A nanobody against a DUF86 domain-containing protein

The surface covered here belongs to a DUF86 domain-containing protein from Bacteroidota. It consists mainly of two helical stretches that lie far apart in sequence. One carries small polar and hydrophobic side chains and runs into a charged loop, while the other is rich in acidic residues.

The target sequence, which may be one domain of a larger protein, is: MFPSNIELLKHILEEVSFVLSSTKEKDKTTVINDPVLSRAIVRSLEIIGEASAKVDPEFKILYPHIEWRKITATRNHLIHVYFGIDYDIVWDIIISKLPDLENDIAEIISAN

The binder, a nanobody of 117 residues, starts as: EVQLVESGGGLVQPGGSLRLSCVGSGRNFNRYPVGWYRQAPGQEPEFLARITLIGFTTYADSVKGRFTISRDLAKSTVYLQMDYLKPEDTAVYYCNAEGTSKRPDAWGQGTQVTVSS

Structure prediction before any mutation:
């Protein structure tokens, strides 16, 4: 049995909450240079993208303010065979996108 | 708009304990991540602890092991249990409901904690 849309959103929220909490009050250099934390963050961003891809398209239409395609594409932007991880993109996602995503997902969950 | 009210501060001897409460207005409070901060006179505010809707918690190193953040969604309340208090814990303690790009953070008025022999 595949997870419901709400179960997928709960998984997304768990990963977003982990990333935001793990980076709270830390600067970019500290986060990127921590080999354990930086790998954990990248893994969480991959899980967010994978879970987002599994959410039904008809469900996504109900919440058009969420940038579903960008979230799903995050995984593709983070993994480069030859050049490694682009941590400037990772940091931008953490600072400018994840706080809004955390709020938006939590709102959907609390309304259902 | 979320409104926050802290309570539970007071005077306590070193080694003592206090439990602070942060009561939020409205049902939307429960979806906000909530943090506790403190500020002593002449110092920058200090992050202490953070809790989310799903109960994920984070602590500053300075209080890890002594402070515990918890949340009662039914009461729209977030708690900070403070154990083994020291004089350096003396400060005004604030709770914060974290904002987004579309709304600012909400802060309580603060509650004074004084640890003195």
């Amino acid at each position: 049995m595949f997870p419901s849309n709400i179960e997928l959103l709960k998984h997304i929220l768990e990963e977003v909450s982990f990333v935001l909490s793990s980076t709270k009050e830390k600067d970019k250099t500290t986060v990127i240079n921590d080999p354990v934390l930086s790998r954990a963050i990248v893994r969480s961003l991959e899980i967010i993208g994978e879970a987002s891809a599994k959410v039904d398209p008809e469900f996504k239409i109900l919440y058009p303010h969420i940038e579903w395609r960008k979230i799903t594409a995050t995984r593709n932007h983070l993994i480069h065979v030859y050049f490694g991880i682009d941590y400037d993109i990772v940091w931008d996602i953490i600072i400018s996108k994840l706080p809004d995503l955390e709020n938006d997902i939590a709102e959907i969950i609390s309304a259902n | 708009e979320v409104q926050l009210v802290e309570s539970g501060g007071g005077l306590v001897q070193p080694g003592g304990s206090l439990r602070l409460s942060c009561v939020g207005s409205g049902r939307n409070f429960n979806r906000y991540p909530v943090g506790w901060y403190r500020q002593a006179p002449g110092q920058e505010p200090e992050f202490l602890a953070r809790i989310t809707l799903i109960g994920f918690t984070t602590y500053a190193d300075s209080v890890k092991g002594r402070f515990t953040i918890s949340r009662d969604l039914a009461k729209s309340t977030v708690y900070l249990q403070m154990d083994y208090l020291k004089p350096e814990d003396t400060a005004v303690y604030y709770c914060n409901a974290e904002g987004t790009s579309k709304r600012p953070d909400a802060w309580g008025q603060g509650t004074q904690v004084t640890v003195s022999s």

Residues are numbered sequentially along each chain, without an antibody numbering scheme. Every structure and outcome described here is computed, and none is measured. Each variant is made from and compared with the template, the best design so far. The first template is the starting nanobody, which has no reliable predicted position on the target.

The first variant carries K102R in the binder's CDR3 loop, where the lysine has no contacts that can be trusted. The change is predicted to be beneficial, and the variant becomes the template. The nanobody now settles on the target, with R102 forming salt bridges to target D100 and D104. Both side chains are positive, but arginine's broad guanidinium group is probably better at spanning neighboring carboxylates.

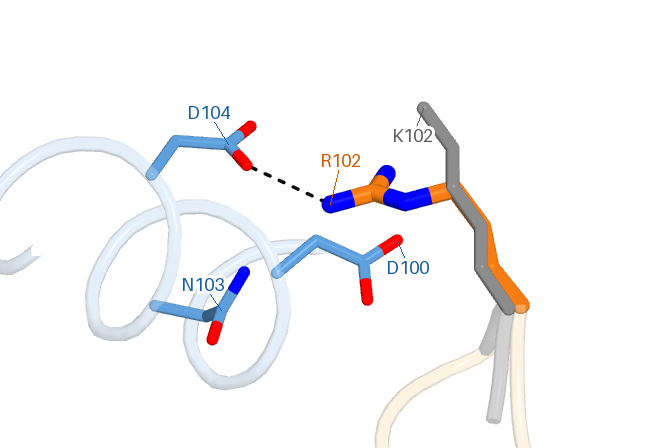
K102R beside target D100, N103 and D104, with the old side chain in gray, the new one in orange and target residues in blue. Dashes in these pictures mark polar contacts in a single prediction; some don't hold up in repeat predictions, and the text doesn't count them.

The next variant combines S101L and R102V in CDR3. In the template, binder S101 hydrogen-bonds to target D100, including through the backbone, and R102 pairs with D100 and D104. The variant scores below the template and loses its defined placement. Hydrophobic side chains seem ill suited to this acidic patch, though the blame cannot be divided between them.

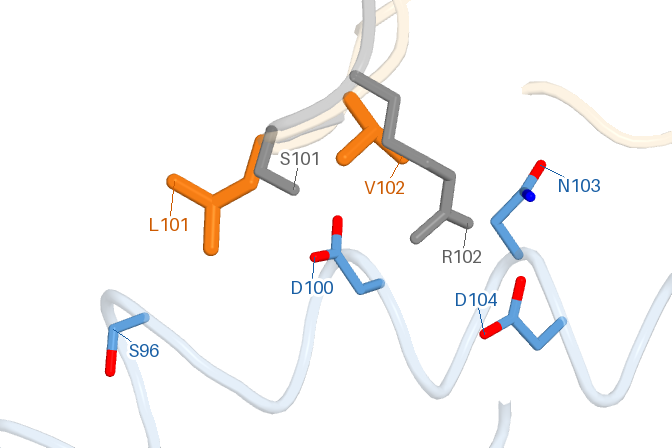
S101L and R102V laid onto the template's pose, near target S96, D100, N103 and D104.

T58N alters a CDR2 threonine that hydrogen-bonds to the backbone of target S21. The change is expected to hurt, and the model no longer places the nanobody with confidence. Asparagine can also form hydrogen bonds, but its different reach and lack of a methyl group may spoil the fit.

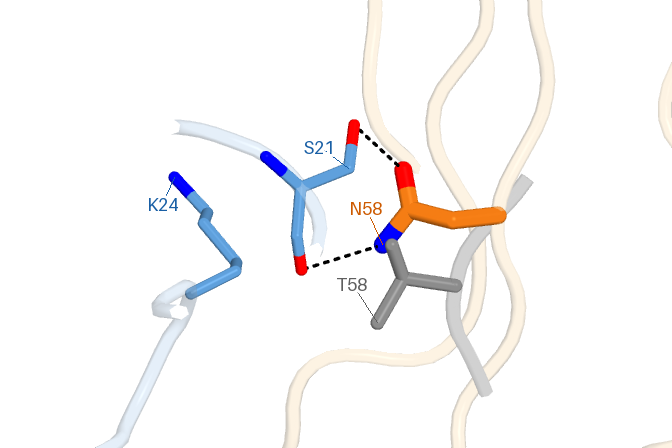
T58N near target S21 and K24.

S101L is then made alone, replacing the serine that hydrogen-bonds to target D100. The predicted effect is strongly negative, and the docking becomes uncertain. Leucine probably fails by adding bulk beside the aspartate while offering no hydroxyl. Why it fares worse alone than with R102V is unclear from the contacts.

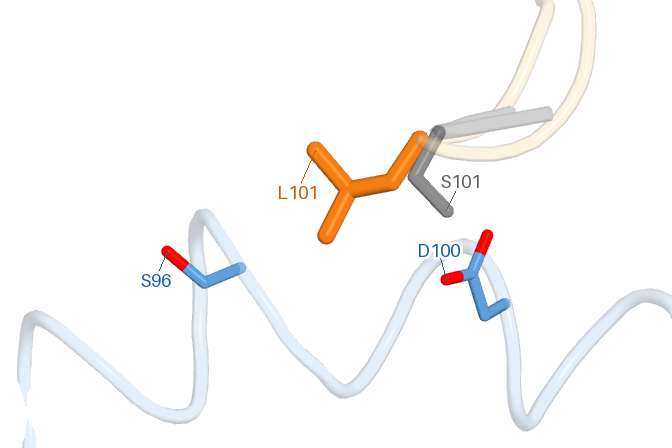
S101L near target S96 and D100.

I54F and F56M come together in CDR2. Binder I54 rests against target L13, E14 and S17, and binder F56 lies on S17 and F18. The pair is disfavored by the calculation, and no dependable complex emerges. Both positions stay hydrophobic, which suggests that shape matters on this helix, although either change could be responsible.

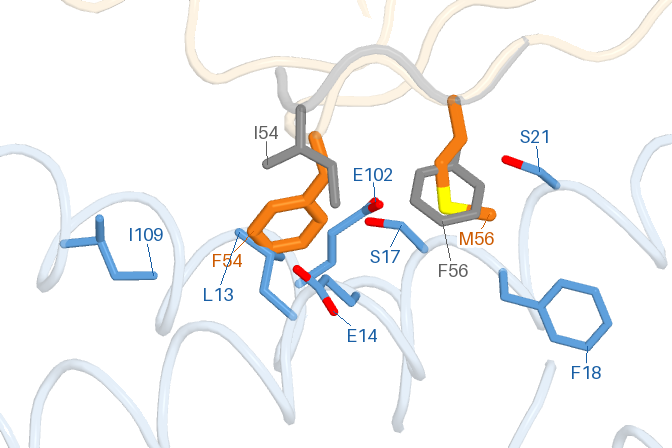
I54F and F56M laid onto the template's pose, with target L13, E14, S17, F18, S21, E102 and I109.

T100R replaces a CDR3 threonine that sits against target D100 and N103. The variant scores far below the template, and its position on the target is unresolved. A positive charge might seem suited to an acidic helix, but arginine may simply be too long for the space.

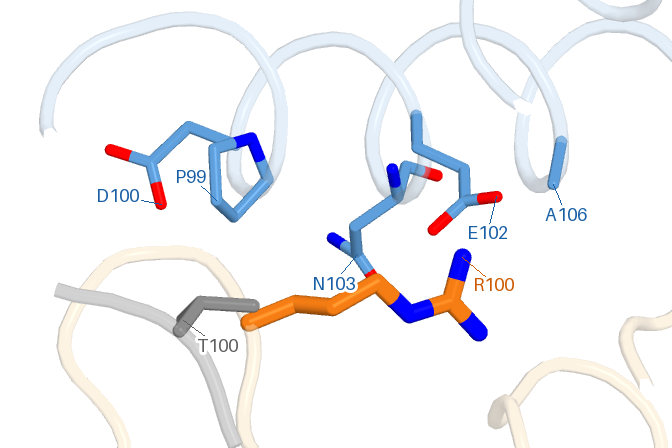
T100R laid onto the template's pose, with target P99, D100, E102, N103 and A106.

T100L puts leucine in place of the same threonine, against target D100 and N103. This is predicted to be strongly deleterious, again leaving no settled arrangement. Since a charged and a hydrophobic replacement both fare badly, their greater size or the loss of threonine's hydroxyl is the likelier cause.

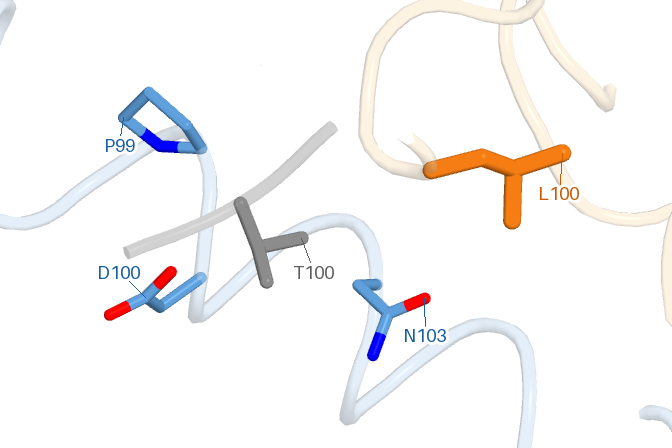
T100L laid onto the template's pose, with target P99, D100 and N103.

I54L and R102S alter the binder's isoleucine on target L13, E14 and S17 and its arginine at D100 and D104. Together they are expected to hurt greatly, and the nanobody cannot be placed reliably. Serine cannot form salt bridges, which may be explanation enough, so the effect of the leucine remains unknown.

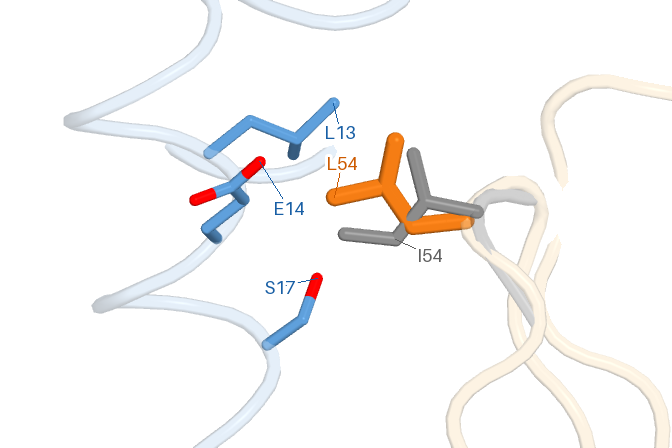
I54L laid onto the template's pose, with target L13, E14 and S17.

Another variant pairs L53V with R102K. Binder L53, in CDR2, only grazes target A106 and S110, while R102 holds the salt bridges to D100 and D104. The predicted effect is negative, and the placement turns doubtful. Valine's share is unknown, but the result echoes the starting design, where lysine's charge also seems insufficient at this position.

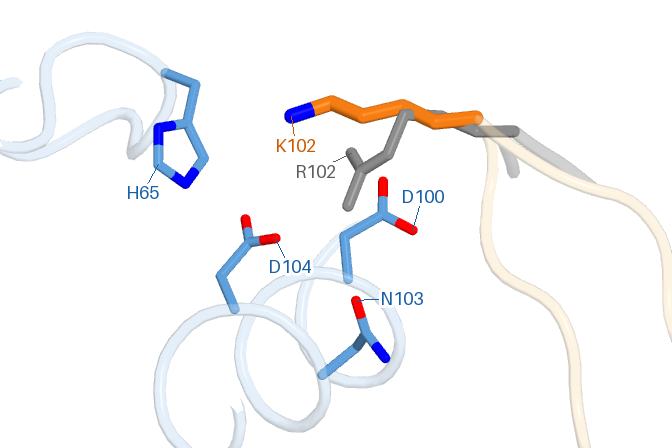
R102K with target H65, D100, N103 and D104.

I54F is next made alone, at the isoleucine lying on target L13, E14 and S17. It scores below the template and yields no trustworthy docking. The ring is therefore unfavorable even without F56M, perhaps because it fits the helix surface less well than a compact, branched side chain.

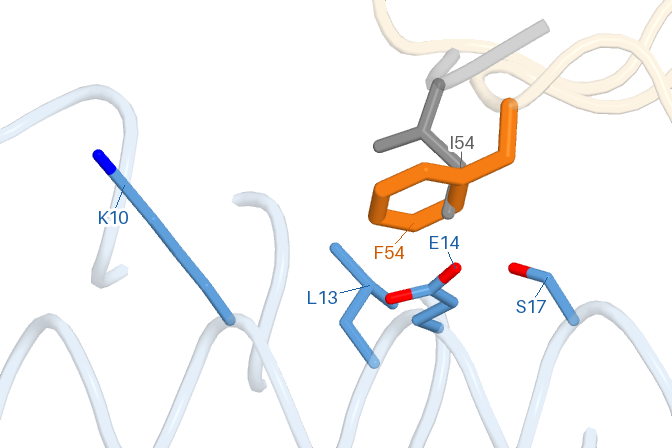
I54F with target K10, L13, E14 and S17.

S101Y exchanges the binder serine that hydrogen-bonds to target D100 for tyrosine. The change is heavily disfavored by the calculation, and the complex is poorly defined. Tyrosine keeps a hydroxyl but holds it much farther from the backbone. Taken with S101L, this suggests that the position needs a small side chain.

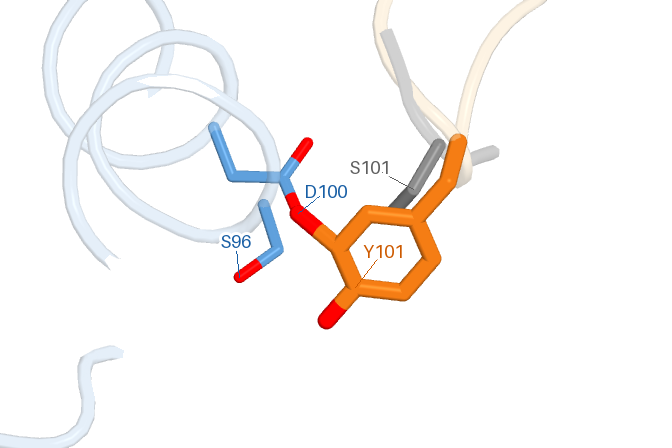
S101Y near target S96 and D100.

Y32N changes a CDR1 tyrosine that just brushes target N103. It is predicted to be neutral, and the template stays as it is. The asparagine makes no lasting contact with the target, while binder L53 settles more closely on target A106. The tyrosine ring appears to contribute little.

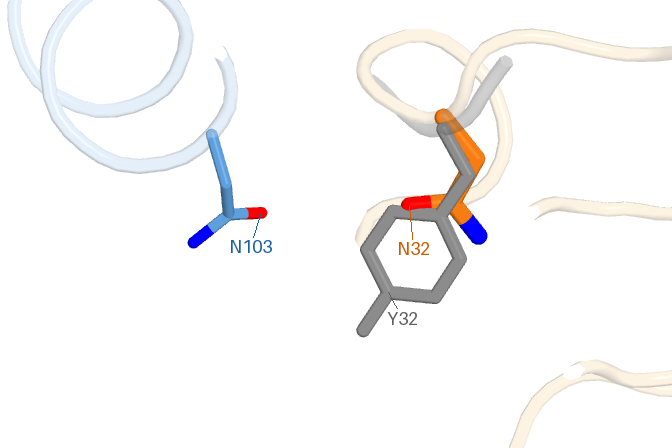
Y32N near target N103.

L53G removes the CDR2 side chain that lightly touches target A106 and S110. The change is expected to help, and this variant becomes the template. The glycine has no persistent target contact, but binder R31 in CDR1 gains a salt bridge to target E107. The benefit is probably indirect, with less bulk or a freer backbone letting the loops adjust.

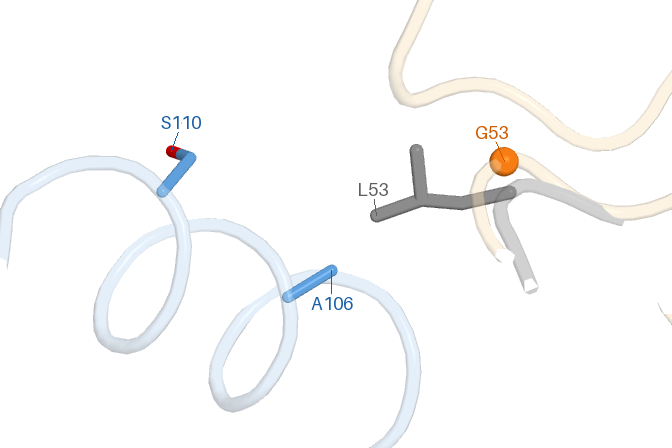
L53G near target A106 and S110.

P33G and T58N are then combined. Binder P33, in CDR1, makes glancing contact with target E102, and T58 now rests on target S21. The variant scores far below the template and has no secure placement. T58N was already unfavorable alone, and trading a rigid proline for glycine may also loosen CDR1, though that effect is not isolated.

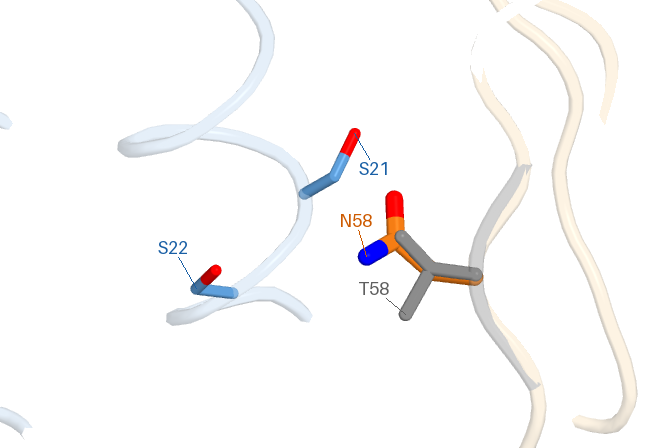
T58N laid onto the template's pose, near target S21 and S22.

R103G removes a CDR3 arginine that hydrogen-bonds to target N103. The predicted effect is strongly negative, and the model loses confidence in where the nanobody sits. Losing the hydrogen bond is a plausible cause, and glycine may also make the loop too flexible.

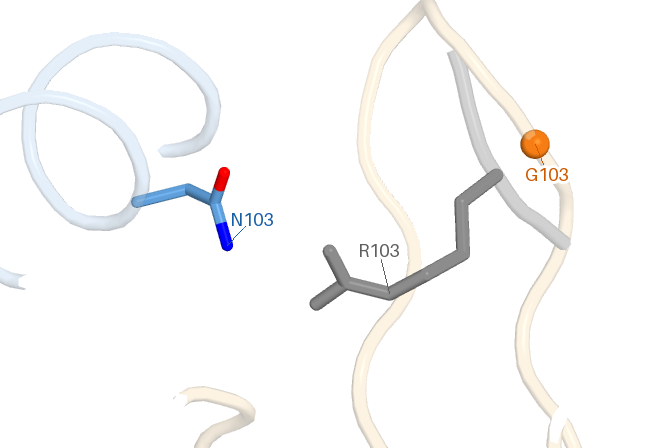
R103G near target N103.

F56W enlarges the CDR2 ring that lies on target S17 and F18. It is predicted to be strongly deleterious, with no convincing bound arrangement. Tryptophan preserves the aromatic character, so its wider double ring probably fits poorly against the helix.

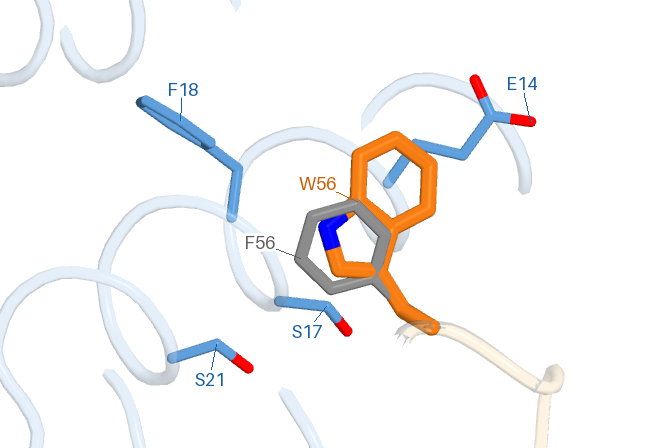
F56W laid onto the template's pose, with target E14, S17, F18 and S21.

R102T replaces the binder arginine that pairs with target D100 and D104, with no accompanying change. It is expected to hurt greatly, and the docking is again indeterminate. Threonine is short and uncharged, so the result supports the inference that the arginine's salt bridges anchor CDR3.

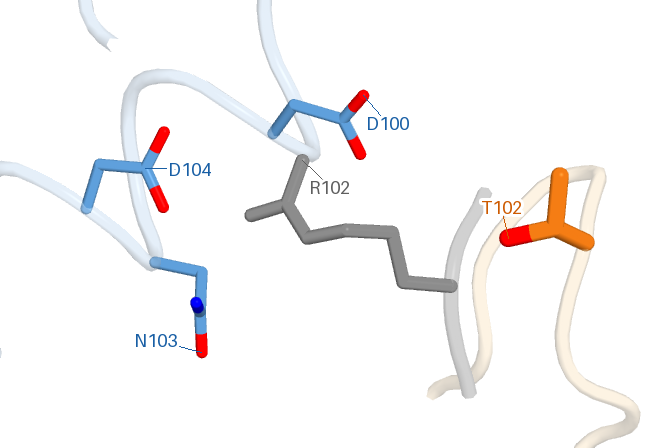
R102T laid onto the template's pose, with target D100, N103 and D104.

R31N in CDR1 is combined with T52L in CDR2. Binder R31 lies against target E107 and forms a salt bridge with it, while T52 makes only marginal contact with target S17, S21 and E102. The variant is strongly favored by the calculation and becomes the template. N31 has no steady partner on the target, but L52 packs against target L13 and E102.

The surrounding interface shifts as well. In the binder's framework, Y37 trades a hydrogen bond to target K24 for packing against it, P45 meets target E25, and F47 meets S21. Binder R50 loses a hydrogen bond to S21, and I54 leaves L13. Leucine may fill a space between the helices that threonine leaves open, but neither change is tested alone, so the credit belongs to the pair.

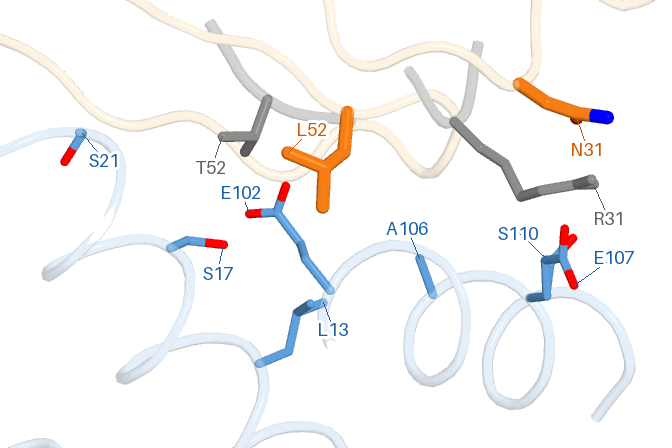
T52L and R31N with target L13, S17, S21, E102, A106, E107 and S110.

R103S replaces the binder arginine that hydrogen-bonds to target N103. The variant scores far below the template, and the serine keeps no consistent contact with the target. Since glycine also fares badly here, the loss of arginine's reach is a better common explanation than flexibility alone.

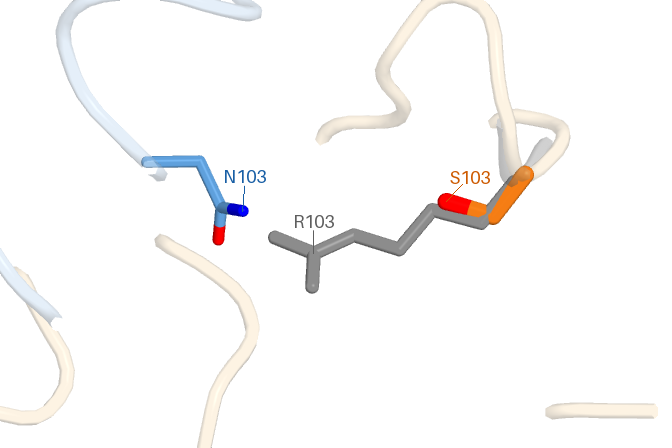
R103S near target N103.

The best design overall carries K102R, L53G, R31N and T52L. It scores far above the starting nanobody, and its predicted interface is moderately confident.

Its sequence is: EVQLVESGGGLVQPGGSLRLSCVGSGRNFNNYPVGWYRQAPGQEPEFLARILGIGFTTYADSVKGRFTISRDLAKSTVYLQMDYLKPEDTAVYYCNAEGTSRRPDAWGQGTQVTVSS

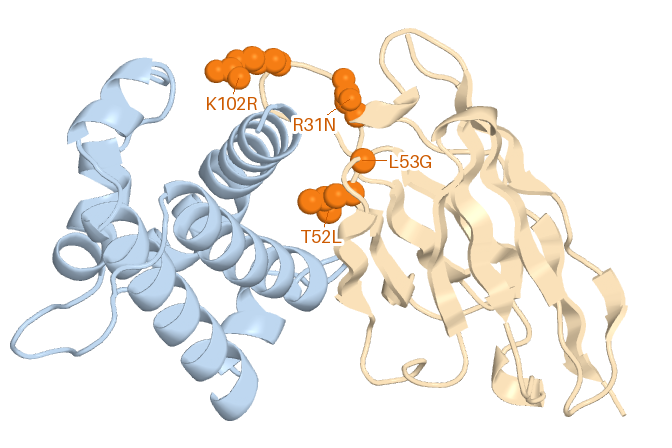
The whole final complex, with the target in pale blue, the binder in pale orange and side chains that differ from the start as orange spheres.

On the target's acidic helix, the predictions favor a precise set of CDR3 side chains. Binder position 102 needs arginine, which in the final model forms a salt bridge with target D104, and position 103 favors a long arginine that reaches target N103. Beside them, small hydroxyl-bearing residues do best, with binder T100 against target D100 and N103 and binder S101 hydrogen-bonded to D100.

Across the two helices, the predictions favor closely fitted, mostly hydrophobic side chains from CDR2. In the final model, binder L52 lies on target L13 and E102, I54 on A106 and S110, F56 on E14 and S17, and T58 on S17. Glycine is preferred to leucine at binder position 53, and the best design does without an arginine at 31.

The modelled interface is completed by binder Y37, P45 and F47 around target S21, K24 and E25, and by salt bridges from binder R50 to target E102 and from binder E98 to target K24. Each of these charged binder residues also lies near a like charge, and none of these five positions is varied, so their preferences remain open.

The predictions argue against bulk at binder positions 100 and 101, a ring at 54, a larger ring at 56, asparagine at 58, and shorter replacements for the arginines at 102 and 103.